# A helical minibinder against an HxlR-family transcriptional regulator

Target, an HxlR-family regulator from Alphaproteobacteria: MIISLSQYGTLRFNELKRNLGISQRMLSRTLRELERDGLVNRTYHPTIPPKVEYNLTSMGESFREPVNALGQWALENLVTIDAARETYDAAAEANAS

Starting binder, 76 residues: QNPFSFAQNLFNIARVLGSPKLARIAKVIFAILVAEEEEKGEEILVRSGRREYRRKRRRLRELKREASRKFDLLDQ

The two are predicted to dock like this:
């Protein structure tokens, strides 16, 4: 399954997939899950070359606002949480040895 | 103004929760948003010319690199 917007979009998509560290199988599975949940639409274009487009549904677009709010909280607290994890992990390693 | 903020916020949430599934979802949504922005850039080339197209592409490349760097932090 390939996301492509133009005759050159397949090459750019493969580069993006590589940079994100997602296998083709995992990408395809996640897209199907999002489509099944009603968060993305899938559109087939019989162009040359053929392309499949994904876009957010209106429900998917409505998800932006709550994600923005929680994401800002997450960003503000990541350093504190990372520090707590590091302290916990260091103590766990010392006890295991 | 950052068209990728949705995906970046999802990734921040995934990092807080330690959720590999949500991190994958954030990456996939990022890919969808990138494809959408590239389609807009091709429309700019047709309607507005190469200078505006190159400006859009450069900004998009910068934003993609920034987001990709953040996604790599979770995988480490």

The site was largely helical and hydrophobic. Binder helix 1 lay along the target from F63 to R85, while helix 2 covered target L16, L20, L27 and L31. Helix 3 reached target L20 through binder F71. All structures and outcomes here were computed, and none was measured in an experiment. Each candidate was compared with the reference, meaning the best design up to that point.

## Helix 1 around target V67

The candidate carrying F6K and E39K seemed, in the prediction, to bind far less strongly than the starting reference. Binder F6 had rested against target L56, F63, R64 and V67, and E39 had sat near the similarly charged target E53. The variant could not be placed reliably. Putting a charge into a hydrophobic patch was a plausible cause, though the substitutions were not separated.

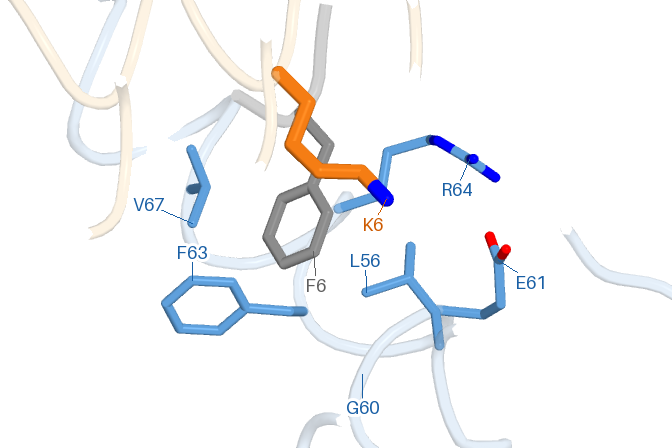
F6K with target L56, F63, R64 and V67, showing the old side chain in gray, the new one in orange and target residues in blue. These views use one predicted model apiece and draw its polar contacts as dashes; a bond that most other predictions lack is treated as absent in the text.

I13V was evaluated next and was predicted to bind about as strongly as the reference. Isoleucine had touched target V67, L70 and G71; the shorter valine kept only L70. New contacts between helix 2 and the target's N terminus may have compensated. The substitution was not kept.

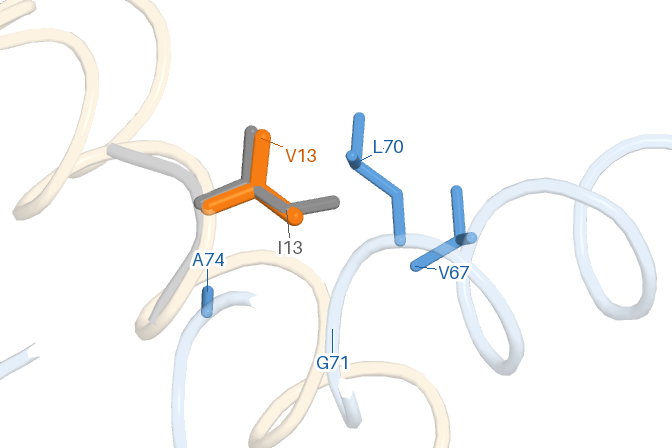
I13V beside target V67, L70, G71 and A74.

## Helices 2 and 3 around target L16

Introduced into helix 2, A31I improved the predicted affinity. Alanine had only grazed target F13 and L16, whereas isoleucine packed against L16 and L20. The larger hydrophobic side chain probably filled space that a methyl group left open. This candidate became the reference.

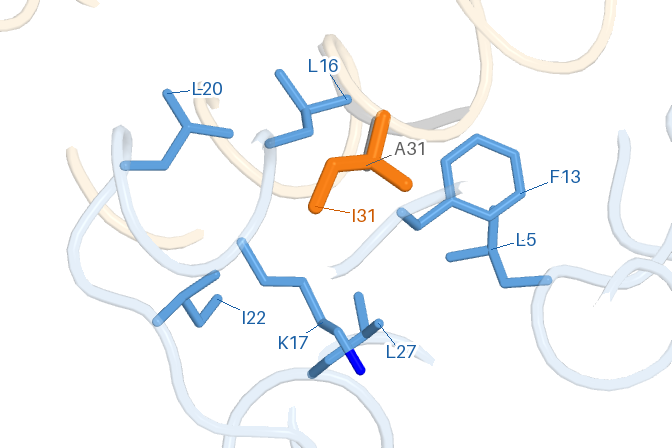
A31I among target F13, L16, L20 and L27.

Together, A35G, E39K and S68I stabilized the modelled complex. Binder position 35 made little contact either way. E39 had just brushed target M1, but lysine formed a salt bridge with target E53. On helix 3, S68 had scarcely reached target L16, and isoleucine now lay against N19. Binder I32 also gained target V40 and Y54. Both charge pairing and added packing could have helped, and all three substitutions were carried forward.

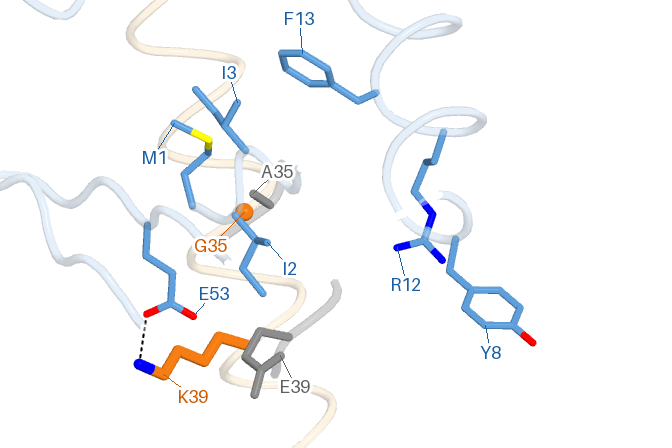
E39K and A35G with target M1, I2, R12, F13 and E53.

## The hydrophobic middle of the site

With I13W and V28S, predicted binding appeared much weaker than for the reference. Tryptophan at binder position 13 kept target L70 but exchanged V67 and G71 for W73. Binder V28 had nestled against target L27, T30 and L31, of which serine retained only T30. Either the added bulk or the lost hydrophobic packing could have been responsible, and both substitutions were dropped.

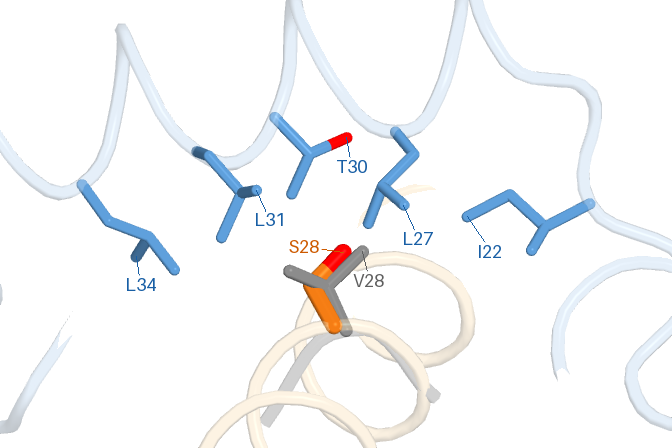
V28S facing target L27, T30, L31 and L34.

The I29L candidate was computed to bind about as well as the reference. Isoleucine on helix 2 had lain at the fringe of target L34 and L56. Leucine made fuller contact with L56, while binder I31 lost target M1. This change of shape brought no clear gain, so I29 stayed.

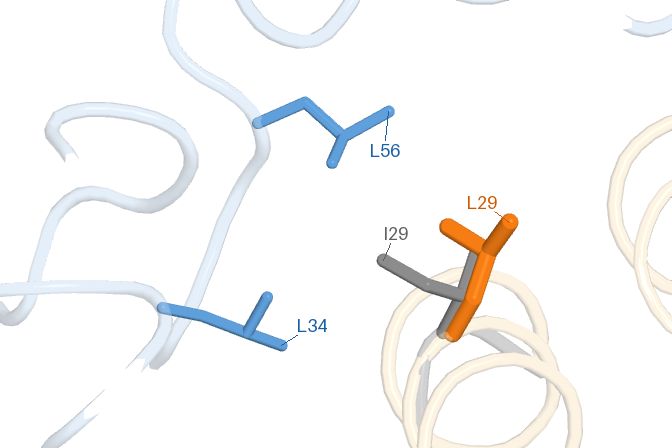
I29L next to target L34 and L56.

## The charged rim

Introducing K27M and E38R into helix 2 compromised the predicted affinity. Methionine preserved the packing of binder K27 against target L20 but lost its hydrogen bond to that residue's backbone. E38 had been in marginal contact with target R12, and arginine placed a second positive charge there. Either change could have hurt, and neither was kept.

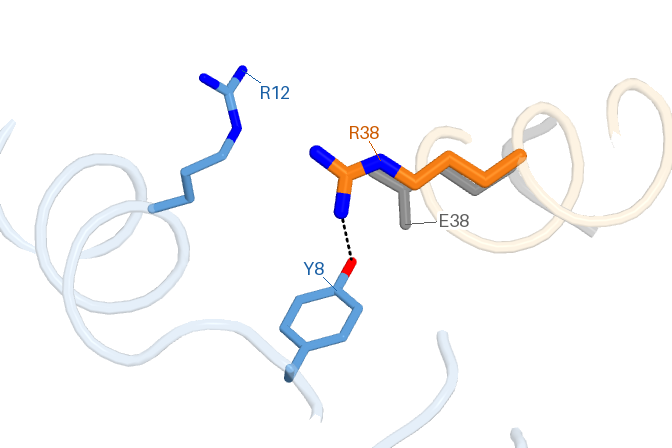
E38R near target Y8 and R12.

K27E alone destabilized the predicted complex and was also set aside. Glutamate still touched target L20 but, like methionine, could not donate the hydrogen bond to its backbone. The shared loss suggested that the lysine's amino group mattered in addition to its aliphatic stem.

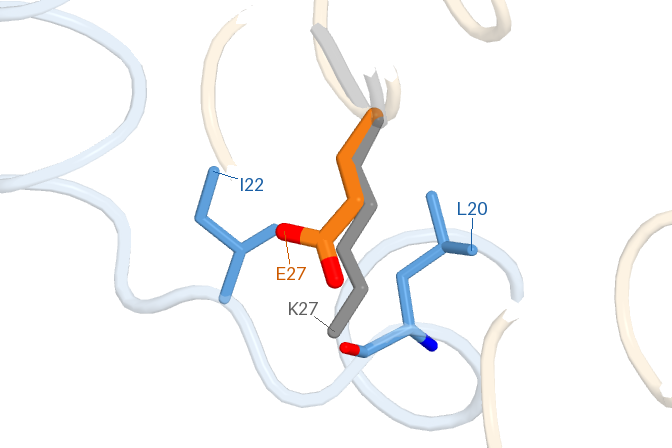
K27E alongside target L20 and I22.

The R15Q and R24I candidate seemed to match the reference in predicted binding. On helix 1, glutamine kept a backbone hydrogen bond with target R85 but gave up the packing on L78 and the salt bridge to D82. It also removed a positive charge near R85, perhaps offsetting those losses. Binder position 24 touched target M26 with either side chain. The reference was unchanged.

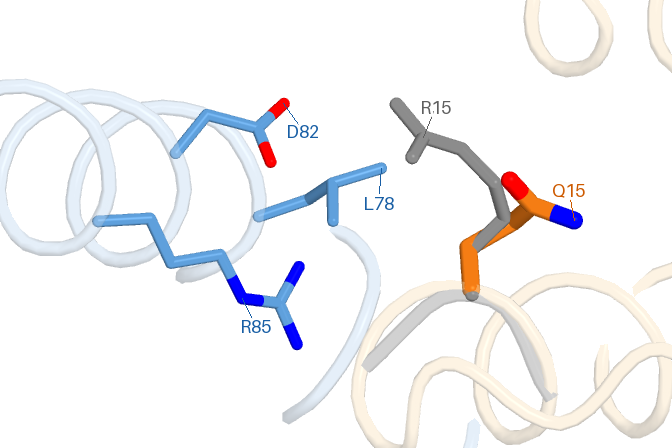
R15Q with target L78, D82 and R85.

## The patch at target L27, T30 and L31

Evaluated alone, V28Q was predicted to bind far more weakly than the reference. Glutamine retained the valine's contacts with target L27, T30 and L31 and added L34, so lost contacts did not explain the result. More likely, a longer, polar side chain was costly to bury among leucines. Valine stayed.

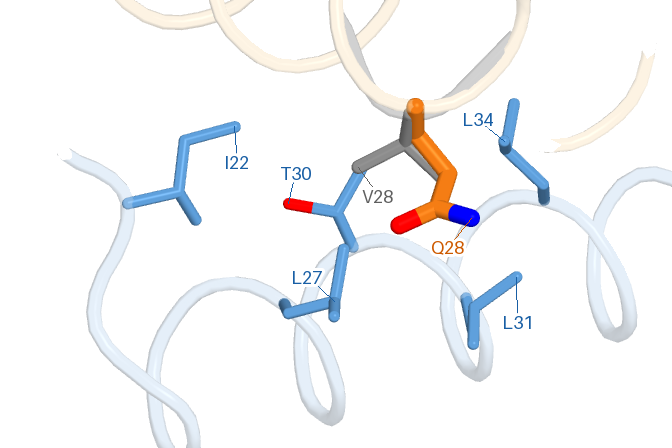
V28Q among target L27, T30, L31 and L34.

Placed together in helix 2, V28N and E36L sharply reduced the expected affinity and were discarded. They removed the valine from that same patch and an acidic residue from beside target E61. No dependable arrangement of the complex emerged, leaving the new contacts unknown. The result fitted the other polar replacements of V28, although E36L could have contributed.

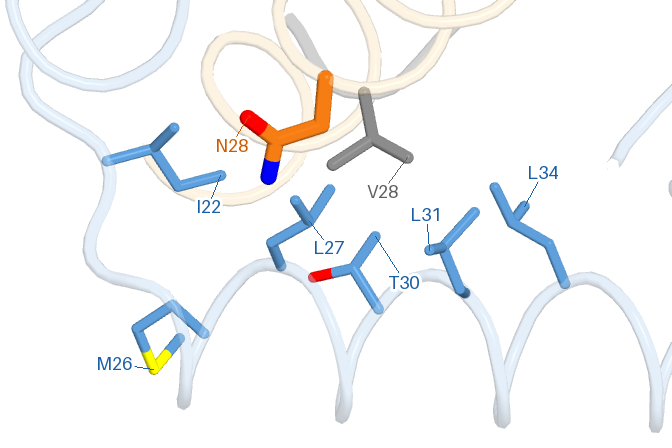
V28N, superimposed on the earlier design's pose, with target L27, T30, L31 and L34.

## The flanks at target L75 and L20

The combined effect of N12A and F30L was a more stable predicted complex. Alanine on helix 1 kept the asparagine's contact with target L75, a neighbor that may suit a nonpolar residue better. On helix 2, leucine kept the phenylalanine's contact with target L20 but lost L16. Meanwhile, binder I68 gained target L16 and binder L74 gained target L75, so the smaller side chains may have let helix 3 settle in. The pair entered the reference.

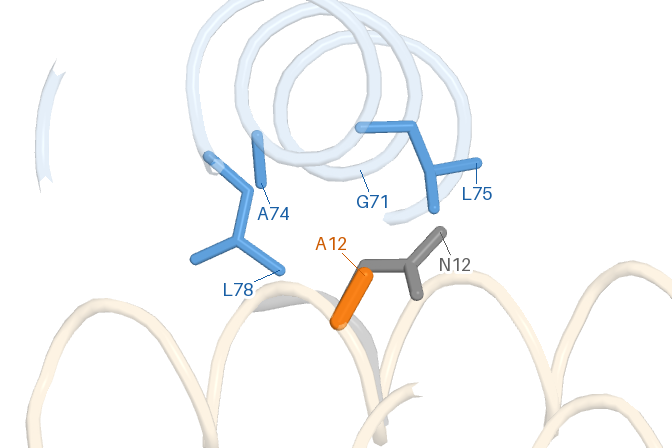
N12A beside target G71, A74, L75 and L78.

The candidate with N9S, I31A and E42R appeared to bind less strongly in the prediction and was not kept. Serine at binder position 9 retained target V67 and the hydrogen bond to N68, but lost G71 and the hydrogen bond to Q72. Returning position 31 to alanine gave up close packing against target F13, L16, L20 and L27. Position 42 had no persistent contact either way, and the bridge from binder K39 to target E53 disappeared. The earlier gain from A31I made its reversal a likely contributor.

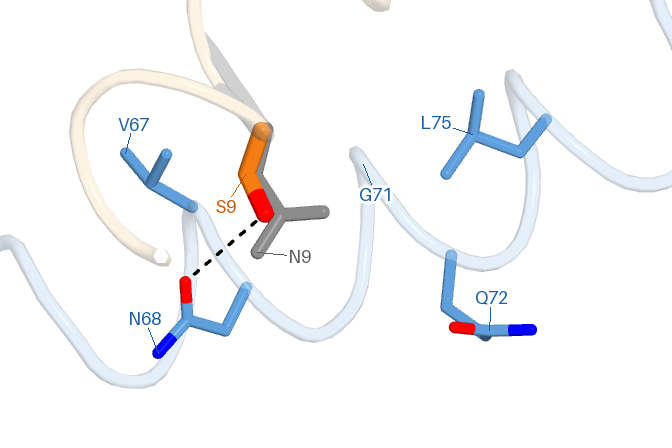
N9S facing target V67, N68, G71 and Q72.

R24A, E42W and I68N, evaluated together, gave far weaker predicted binding. Binder position 24 still touched target M26, and position 42 still found no steady partner. Binder I68 had packed against target L16 and N19, whereas asparagine only skimmed N19 and L20. Binder I31 also lost target L27. Looser packing around helix 3 was a reasonable but unisolated explanation, and the reference stood.

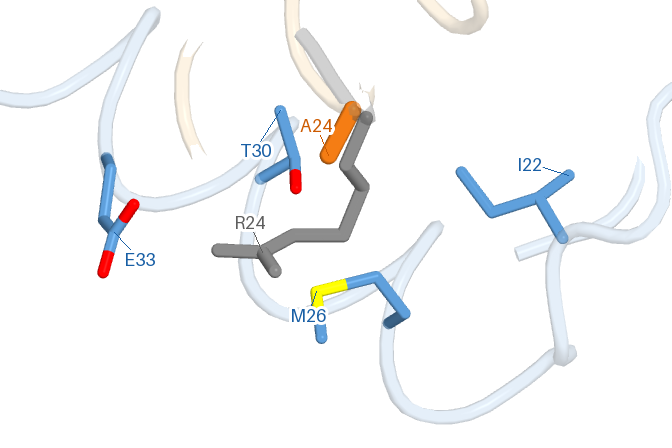
R24A with target I22, M26, T30 and E33.

Introduced into helix 1, F6L, N9E and A12W severely compromised the computed affinity and were dropped. They replaced the ring against target F63 and V67, the amide bonded to N68 and Q72, and the small side chain beside L75. The variant's placement was too uncertain to show which change mattered.

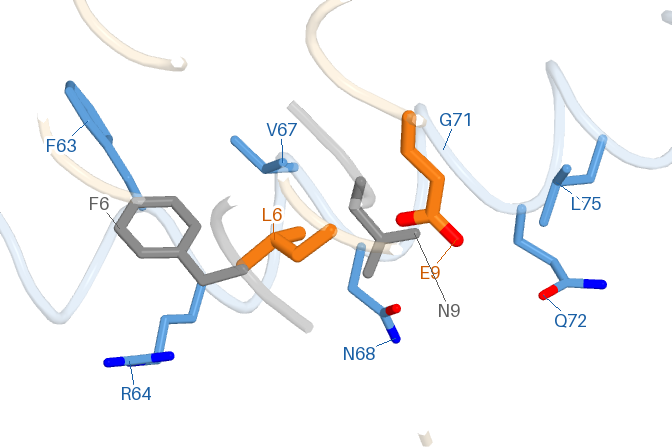
F6L and N9E along target F63, R64, V67, N68 and Q72.

F71I left the predicted stability of the complex essentially unchanged. On helix 3, isoleucine lay against target L20 as phenylalanine had, suggesting that this contact did not require an aromatic ring. The reference kept F71.

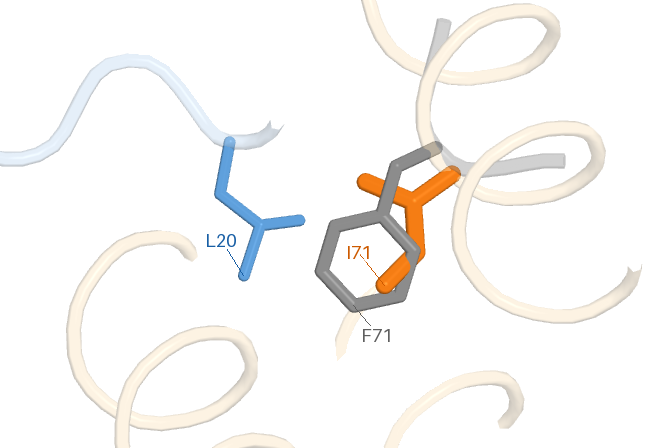
F71I against target L20.

## The interface as a whole

The best design carried N12A, F30L, A31I, A35G, E39K and S68I. It had a confidently modelled interface and was predicted to bind far better than the starting binder.

Final sequence: QNPFSFAQNLFAIARVLGSPKLARIAKVILIILVGEEEKKGEEILVRSGRREYRRKRRRLRELKREAIRKFDLLDQ

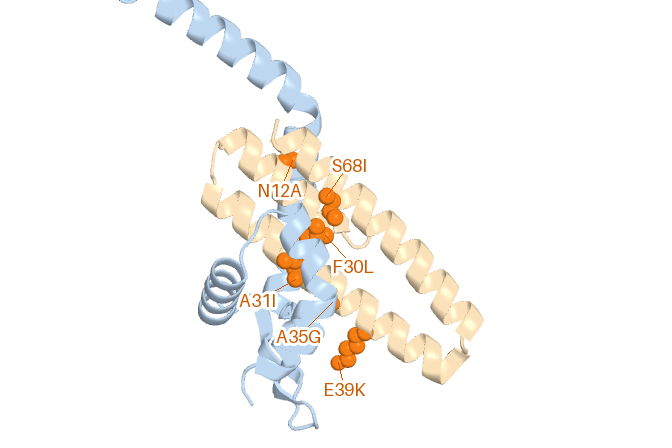
The final complex, with the target in pale blue, the binder in pale orange and side chains changed from the start as orange spheres.

The predictions favored a hydrophobic center on binder helix 2: a compact valine at 28 against target L27, T30 and L31, and isoleucine rather than alanine at 31 against target F13, L16, L20 and L27. Beside these, they favored a lysine at binder position 27 that could donate a hydrogen bond to the backbone of target L20. Single substitutions supported each of these preferences.

Evidence from combined substitutions was less direct. It pointed to an aromatic residue at binder position 6, a hydrogen-bonding amide at 9, a small residue at 12, leucine at 30, a hydrophobic residue at 68, and a positive charge at 39 opposite target E53. Conservative hydrophobic exchanges at binder positions 13, 29 and 71 were tolerated. The predictions argued against losing the lysine at 27, more tentatively against tryptophan at 12 or 13 or a positive charge facing target R12, and most consistently against a polar side chain at binder position 28.